Student: A phenylalanine sits in the middle of this site on FliS, a flagellar biosynthesis protein, with aliphatic and charged side chains around it.

The target sequence is: MSQGMPIHAYQSAVEHTITPAELLIRLYEGAIRSVQILGEGIREKHIPKRSDAVMRATAILGELAVALEGQDHLDWAPRLLALYMFLIEEITVANLKDEPERLVPVQKILADLLETWKQASIQASKPVSPPPLSPEPAAPVRPVGQRLSMKG

The starting minibinder, 67 residues long, is: MAEIILLILKNGRKIPPAVIEFLVMGYSKEEIREIADEFERLAKENGIDLDDPDVKSVLEALRKLAQ

The predicted pose of the binder on its target:
């Protein structure tokens, strides 16, 4: 199994016949669901439910993080890795401290990333793909407003 | 975006600079400046102390990225 290319690394970590975009989307959906269940389990004081949910959520994010190791040549990859590690830590702390409110921004970030990957999947007959969490203005079309960022 | 960052800070959690960098990497420098301004405004509206070191760290990171 290979792991070295951004898309292939995400694909091959879990399955070897699914399209890259579908695999990534399903991993994100699983993580989001697990975080939701964790929050419910914390509020309910339901030990088996929260234990299973925290393990699943962190395992999924860990797989995503491992797939990015060694991708330092992609300028977005180290930052996305940092984000995954941050989310794992937030999930862990929320569970350890019985603070399900910490999961709210985790869910919002994962949902935004999922939408980004879904939009990239629609464009997937095109090139390279993990779009940033927000659109990269590589394509147009910032009228004059780009002047302050002339550093290039 | 500013709202998500504010929610993280309301939970008392530091945000590493690399996470801030990723969250705004798709924006122009002018847009990042607008995010910083909106974050400051929302923090004031929600009664969050702008002298809090975690809040200052986020503003400094955003303003540096907007330079």
């Amino acid at each position: 199994m290979s792991q070295g290319m951004p898309i292939h690394a995400y694909q091959s970590a879990v399955e070897h016949t699914i399209t890259p975009a579908e695999l990534l989307i399903r991993l994100y959906e699983g993580a989001i669901r697990s975080v939701q269940i964790l929050g419910e389990g914390i509020r309910e004081k339901h030990i088996p439910k929260r234990s299973d949910a925290v393990m699943r959520a962190t395992a999924i994010l860990g797989e995503l993080a491992v797939a990015l190791e060694g991708q330092d040549h992609l300028d977005w990859a180290p930052r996305l890795l940092a984000l995954y590690m941050f989310l794992i830590e937030e999930i862990t702390v929320a569970n350890l401290k019985d603070e399900p409110e910490r999961l709210v921004p985790v869910q919002k970030i994962l949902a935004d990333l999922l939408e980004t990957w879904k939009q990239a999947s629609i464009q997937a007959s095109k090139p390279v793909s993990p779009p940033p969490l927000s659109p990269e203005p590589a394509a147009p079309v910032r009228p004059v407003g780009q002047r302050l960022s002339m550093k290039g | 975006m500013a709202e998500i960052i504010l929610l993280i800070l309301k939970n008392g959690r530091k945000i590493p600079p690399a996470v801030i960098e990723f969250l705004v990497m798709g924006y122009s420098k002018e847009e990042i400046r607008e995010i910083a301004d909106e974050f400051e405004r929302l923090a004031k509206e929600n009664g969050i102390d702008l002298d809090d070191p975690d809040v200052k760290s986020v503003l400094e990171a955003l303003r540096k990225l907007a330079q």

How do they fit together?

Tutor: That residue is the target's Phe86, contacted by Ile8 in the binder's first helix, Pro16 in the following loop and Val19 in the second helix. Nearby, binder Phe22 lies against several target leucines, while target Arg79, Glu89 and Glu90 form salt bridges with the binder. Every structure here, like every gain, loss or lack of change, is a computational estimate rather than a measurement.

Student: What does E21D+S28H do to the binder?

Tutor: Predicted binding stays about the same, so the starting design is kept. Binder Glu21, in the second helix, forms a salt bridge with target Arg79, and aspartate offers that charge on a shorter arm. Loop residue Ser28 has no steady target contact. The mutant's placement is uncertain, leaving its contacts unknown.

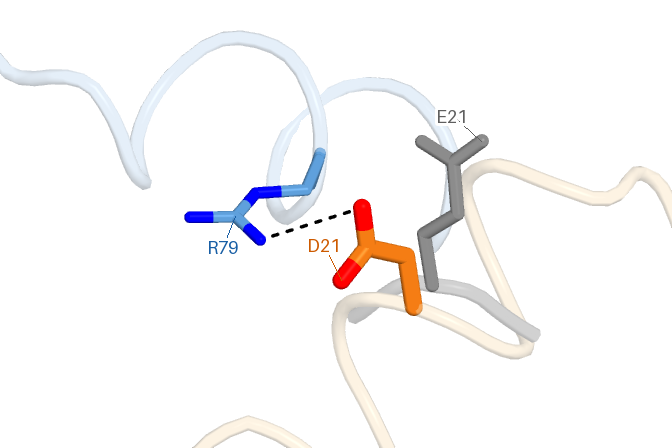
E21D is shown beside target Arg79, with the old side chain gray, the new one orange and the target's residues blue. Each close-up shows one of several predicted models, with close polar atoms joined by dashes; only those that persist from model to model count as bonds in the text.

Student: And N11S+F22I?

Tutor: Computed binding goes down. Binder Asn11, in the first helix, makes a backbone hydrogen bond to target Arg102, while Phe22 rests against target Arg79, Leu80, Leu83, Leu113 and Leu133. Isoleucine may cover this largely hydrophobic patch less well than a broad ring, but there is no reliable pose to check, and two residues change together.

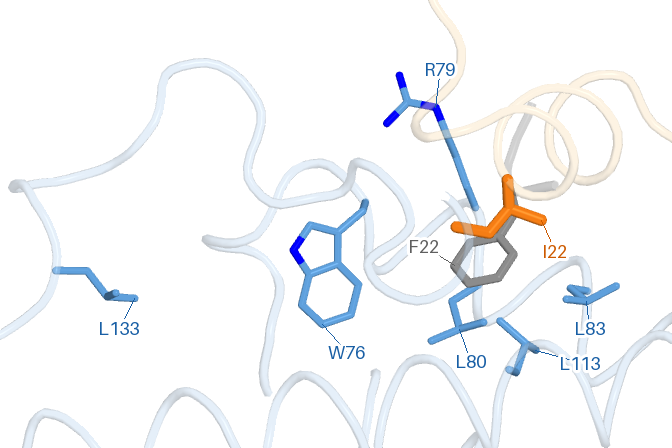
F22I is shown with target Arg79, Leu80, Leu83 and Leu113.

Student: What about I4T+L7Q, both in the first helix?

Tutor: Predicted binding is far stronger, making this the best design so far. Binder Ile4 touches target Lys108 and Ile109, whereas Thr4 meets Pro105 and Ile109 in a shifted pose. Gln7 keeps leucine's contact with target Pro105. The more polar pair may let the helix settle better, though neither mutation can be credited alone.

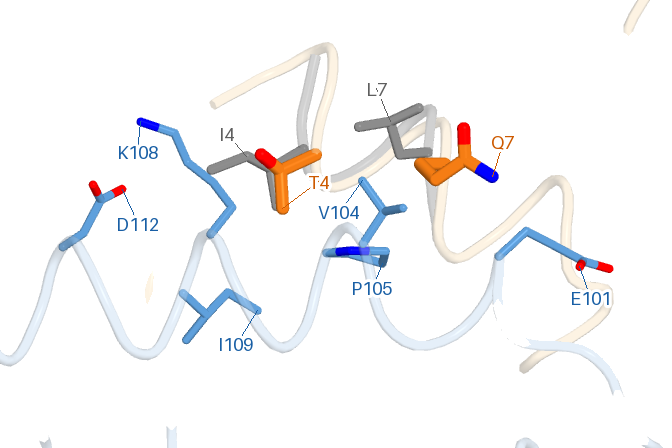
I4T+L7Q appears near target Pro105, Lys108 and Ile109.

Student: With those carried forward, what does L9V do?

Tutor: It is expected to help, and it joins the best design so far. Neither leucine nor valine at this first-helix position steadily touches the target, so the contacts don't explain the gain.

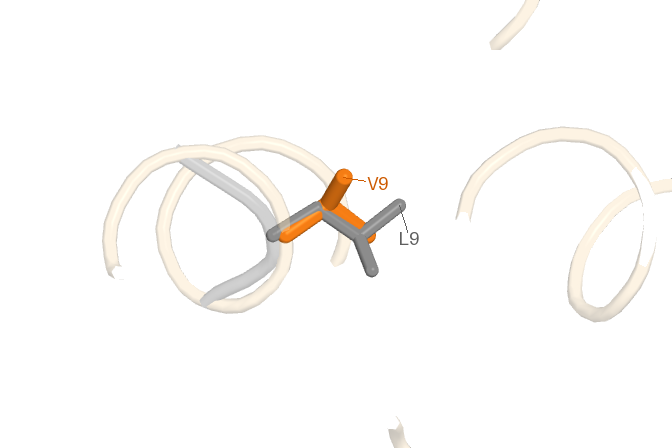
L9V is shown with the old binder laid onto the new pose and no target residue close enough to draw.

Student: How does I8T+E21D fare?

Tutor: Computed binding drops sharply. Binder Ile8 spans target Phe86 and Pro105, but the smaller, polar threonine reaches only Phe86. Asp21 keeps the salt bridge to target Arg79. Elsewhere, binder Arg13 loses its packing against target Glu90, as does binder Met25 against Arg79. Poorer hydrophobic coverage at position 8 is a plausible cause, although that mutation isn't isolated.

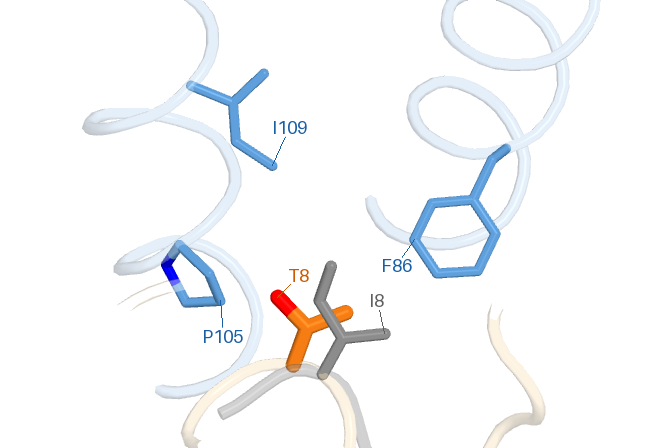
I8T is shown with target Phe86, Pro105 and Ile109.

Student: What happens with R13K+G26L, in the loops?

Tutor: The pair is predicted to diminish binding greatly. Binder Arg13 forms salt bridges with target Glu89 and Glu90, though it also lies near the like charge of Arg102. Gly26 makes no steady contact, and the mutant cannot be placed with confidence. Lysine preserves the charge, while leucine might strain a turn that suits glycine's flexible backbone.

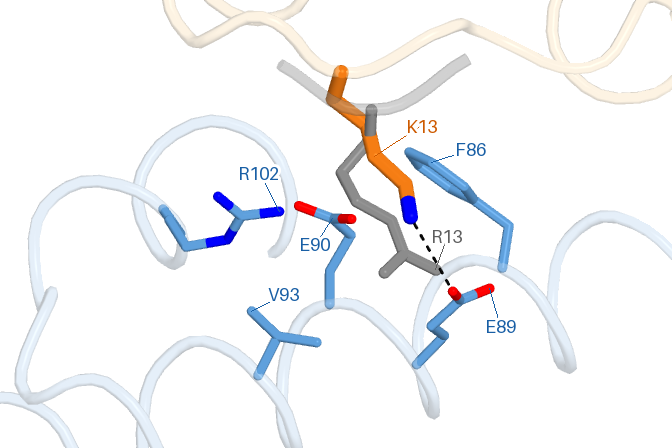
R13K appears with target Glu89, Glu90 and Arg102.

Student: And Q7P+F22L?

Tutor: Predicted binding is much weaker. Binder Gln7 lies against target Pro105, and Phe22 against the leucine patch, but the replacements' contacts are unresolved. Proline lacks the backbone hydrogen that a helix uses for bonding, and leucine offers less surface than phenylalanine, so either could be responsible.

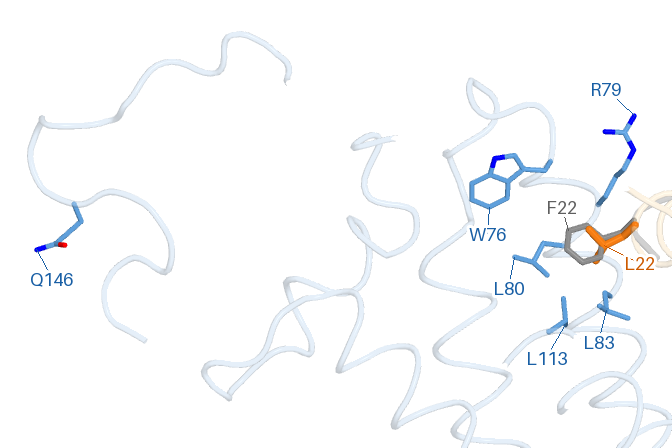
F22L is shown among target Arg79, Leu80, Leu83 and Leu113.

Student: What about F22N+G26D?

Tutor: This is expected to hurt badly. No dependable pose emerges, but a small polar amide seems a poor substitute for the binder's ring against target Leu80, Leu83 and Leu113. Losing the loop glycine may add to the cost.

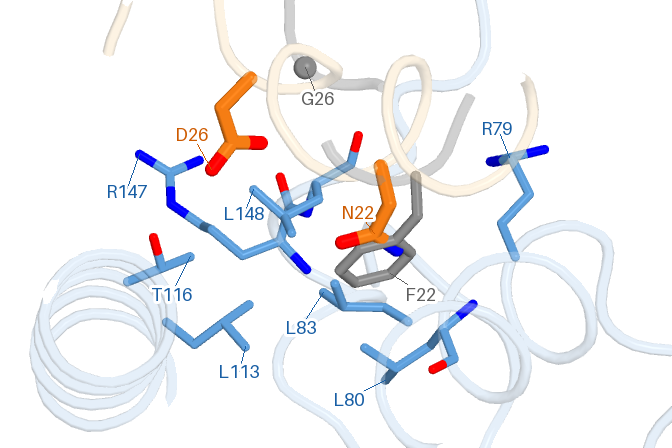
F22N+G26D is drawn with target Arg79, Leu80, Leu83, Leu113 and Arg147.

Student: What does P16A do by itself?

Tutor: Computed binding goes down steeply. Binder Pro16 rests on target Phe86, whereas alanine has no steady contact, and the pose shifts. Here the loss belongs to one mutation. Proline probably both supplies a ring to lay against the aromatic side chain and holds the loop in shape.

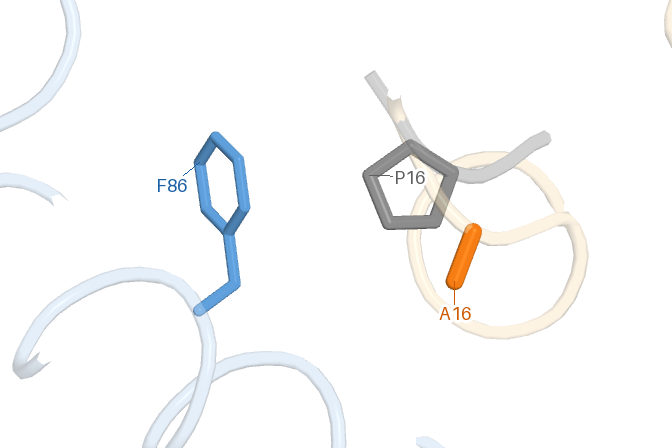
P16A is shown beside target Phe86.

Student: How about L6H+Y27S+A43V+D49S?

Tutor: Together they are predicted to boost binding, and all four enter the best design so far. Position 6 is in the binder's first helix, 43 in its third, and 27 and 49 in loops. None steadily touches the target before or after. The pose shifts, but direct contacts offer no explanation.

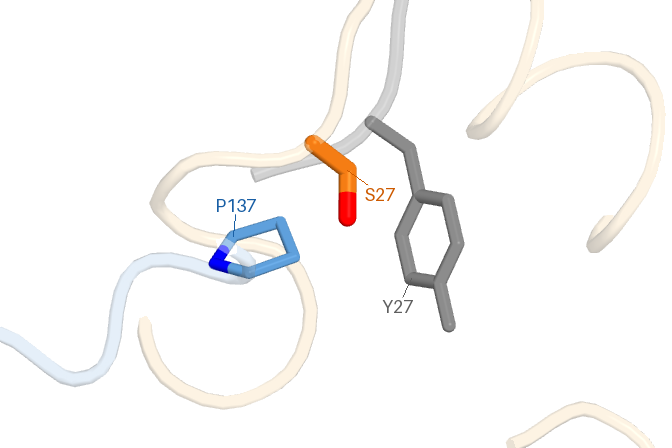
Y27S is shown with target Pro137.

Student: From there, what does I8H+M25E+G26W+S27I do?

Tutor: Predicted binding becomes far weaker. Binder Ile8 covers target Phe86 and Pro105, and loop residue Met25 lies against target Trp76 and Arg79. Both become more polar, while positions 26 and 27, which have no steady contacts, gain bulk. Lost hydrophobic packing or a distorted loop could be the cause, but the mutant's pose is too uncertain to tell.

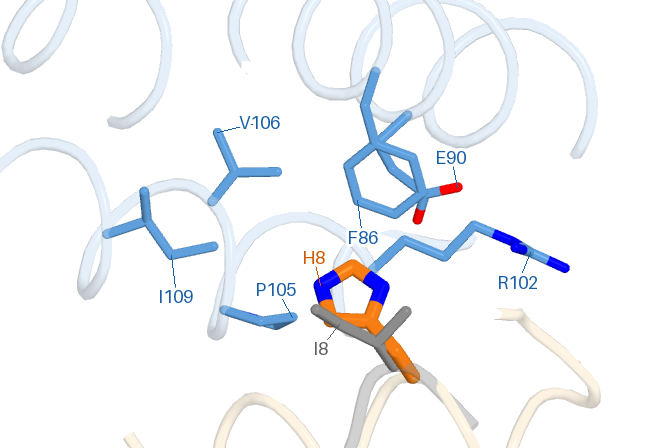
I8H, laid onto the earlier design's pose, appears with target Phe86, Pro105 and Ile109.

Student: And E21W+M25N?

Tutor: Computed binding falls a long way. In a shifted pose, binder Trp21 contacts target Trp76 and Arg79 but cannot make glutamate's salt bridge. Asn25 loses methionine's contacts with those same two residues. The added ring apparently fails to make up for these losses.

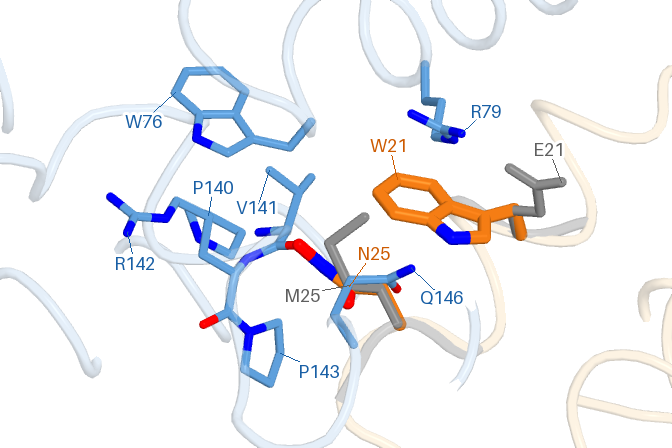
E21W+M25N is shown near target Trp76 and Arg79, with the old binder laid onto the new pose.

Student: What comes of Q7V+I8Y?

Tutor: It is expected to hurt a great deal. Binder Gln7 now only grazes target Val104 and Pro105, while Ile8 still sits against Phe86 and Pro105. Tyrosine may be too large for that space, and valine is less suited to a helix than glutamine. Without a trustworthy pose, both ideas remain inferences.

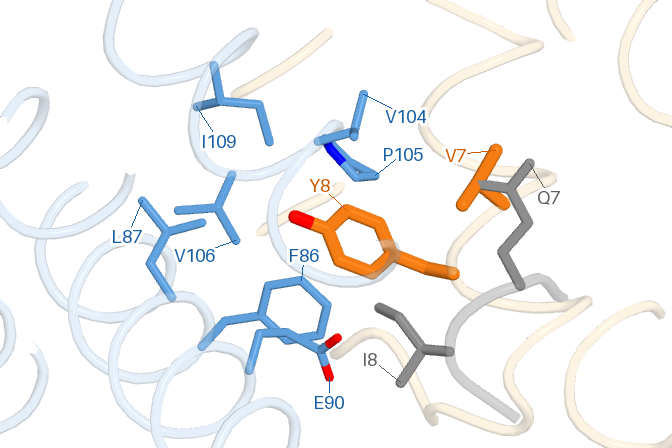
Q7V+I8Y appears with target Phe86, Val104, Pro105 and Ile109.

Student: And P16K+M25A?

Tutor: Predicted binding is again much weaker. Binder Lys16 loses proline's contact with target Phe86, and Ala25 doesn't reach target Trp76 or Arg79. Binder Val19 also leaves Phe86. New contacts, from binder Ala18 to target Arg79 and from binder Leu23 to target Leu83, seem insufficient to compensate.

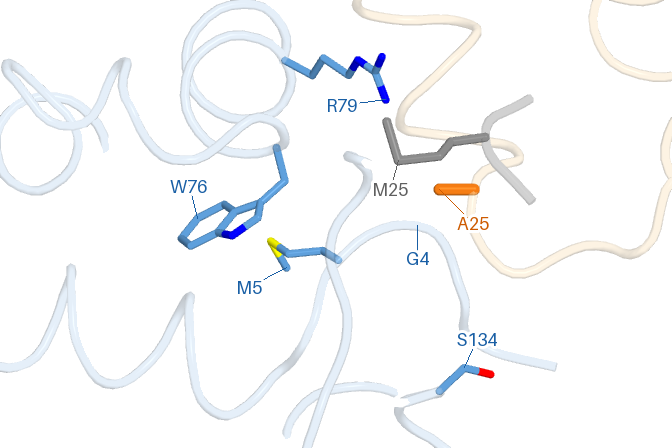
M25A is shown with target Trp76 and Arg79.

Student: What does N11S+R13G do?

Tutor: Computed binding goes up, and this mutant becomes the best design so far. Binder Ser11 keeps the backbone hydrogen bond to target Arg102 without asparagine's packing. Gly13 gives up both salt bridges and merely brushes target Glu90 and Arg102. The pose shifts, and binder Ile15 now meets target Phe86. That packing, plus relief from repulsion between the two arginines, may outweigh the lost bridges.

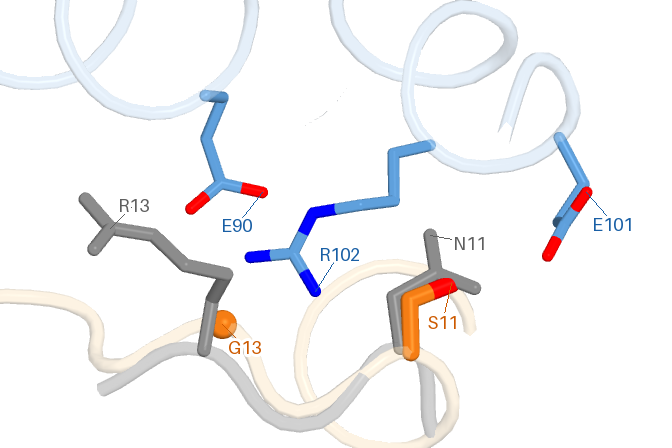
N11S+R13G is shown with target Glu90, Glu101 and Arg102, with the old binder laid onto the new pose.

Student: What if T4I+S11N restores two starting residues?

Tutor: Predicted binding is essentially unchanged, so Thr4 and Ser11 stay. As the pose shifts, binder Ile4 trades target Pro105 for Lys108 and keeps Ile109. Asn11 retains the bond to target Arg102, adds one to the backbone of Glu101, and packs against both. Extra contacts need not improve a design.

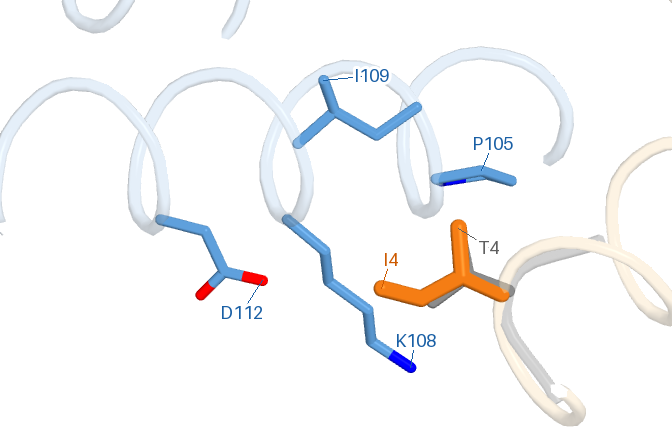
T4I appears with target Pro105, Lys108 and Ile109.

Student: And G26V+I35Y?

Tutor: These are predicted to diminish binding severely. Neither the binder's Gly26 nor its third-helix Ile35 steadily touches the target, and the mutant has no reliable placement, so contacts don't explain it. A disturbed loop or fold is possible.

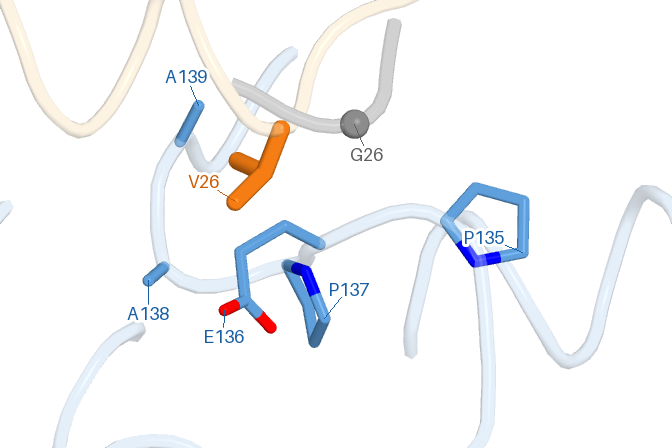
G26V, laid onto the earlier design's pose, is shown with target Pro135 through Ala139.

Student: Which design is best overall?

Tutor: The one carrying I4T+L6H+L7Q+L9V+N11S+R13G+Y27S+A43V+D49S. Its predicted binding is far stronger than the starting design's, and its interface is modelled with confidence.

Its sequence is: MAETIHQIVKSGGKIPPAVIEFLVMGSSKEEIREIADEFERLVKENGISLDDPDVKSVLEALRKLAQ

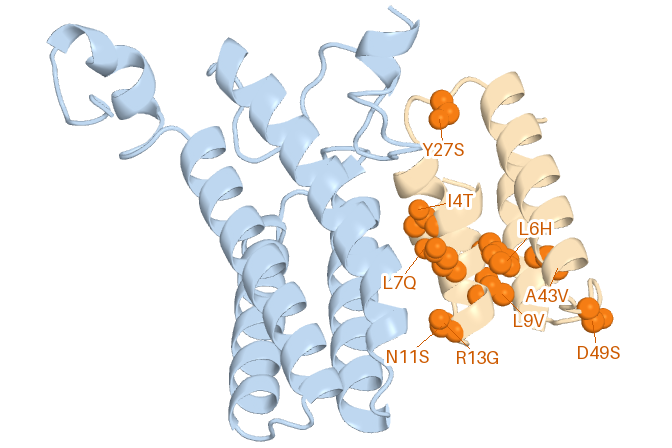
The whole final complex shows the target in pale blue and the binder in pale orange, with side chains that differ from the start as orange spheres.

Student: So what does this target want from a binder?

Tutor: The predictions favor compact hydrophobic side chains around target Phe86, supplied by binder Ile8, Ile15, Pro16 and Val19. The evidence is clearest for Pro16. They also favor keeping binder Phe22 on the leucine patch, Met25 against target Trp76 and Arg79, and an acidic residue at 21 facing Arg79, though those positions only change alongside others.

Binder Leu23 and either threonine or isoleucine at 4 cover target Ile109, while serine or asparagine at 11 keeps the backbone hydrogen bond to target Arg102. Salt bridges from binder position 13 appear dispensable.

The predictions argue against polar or bulky replacements for binder Ile8, smaller side chains at 22, and short or polar ones at 25. They also suggest leaving Gly26 alone: it has no steady target contact, yet every mutant replacing it, always with other mutations, has far weaker predicted binding.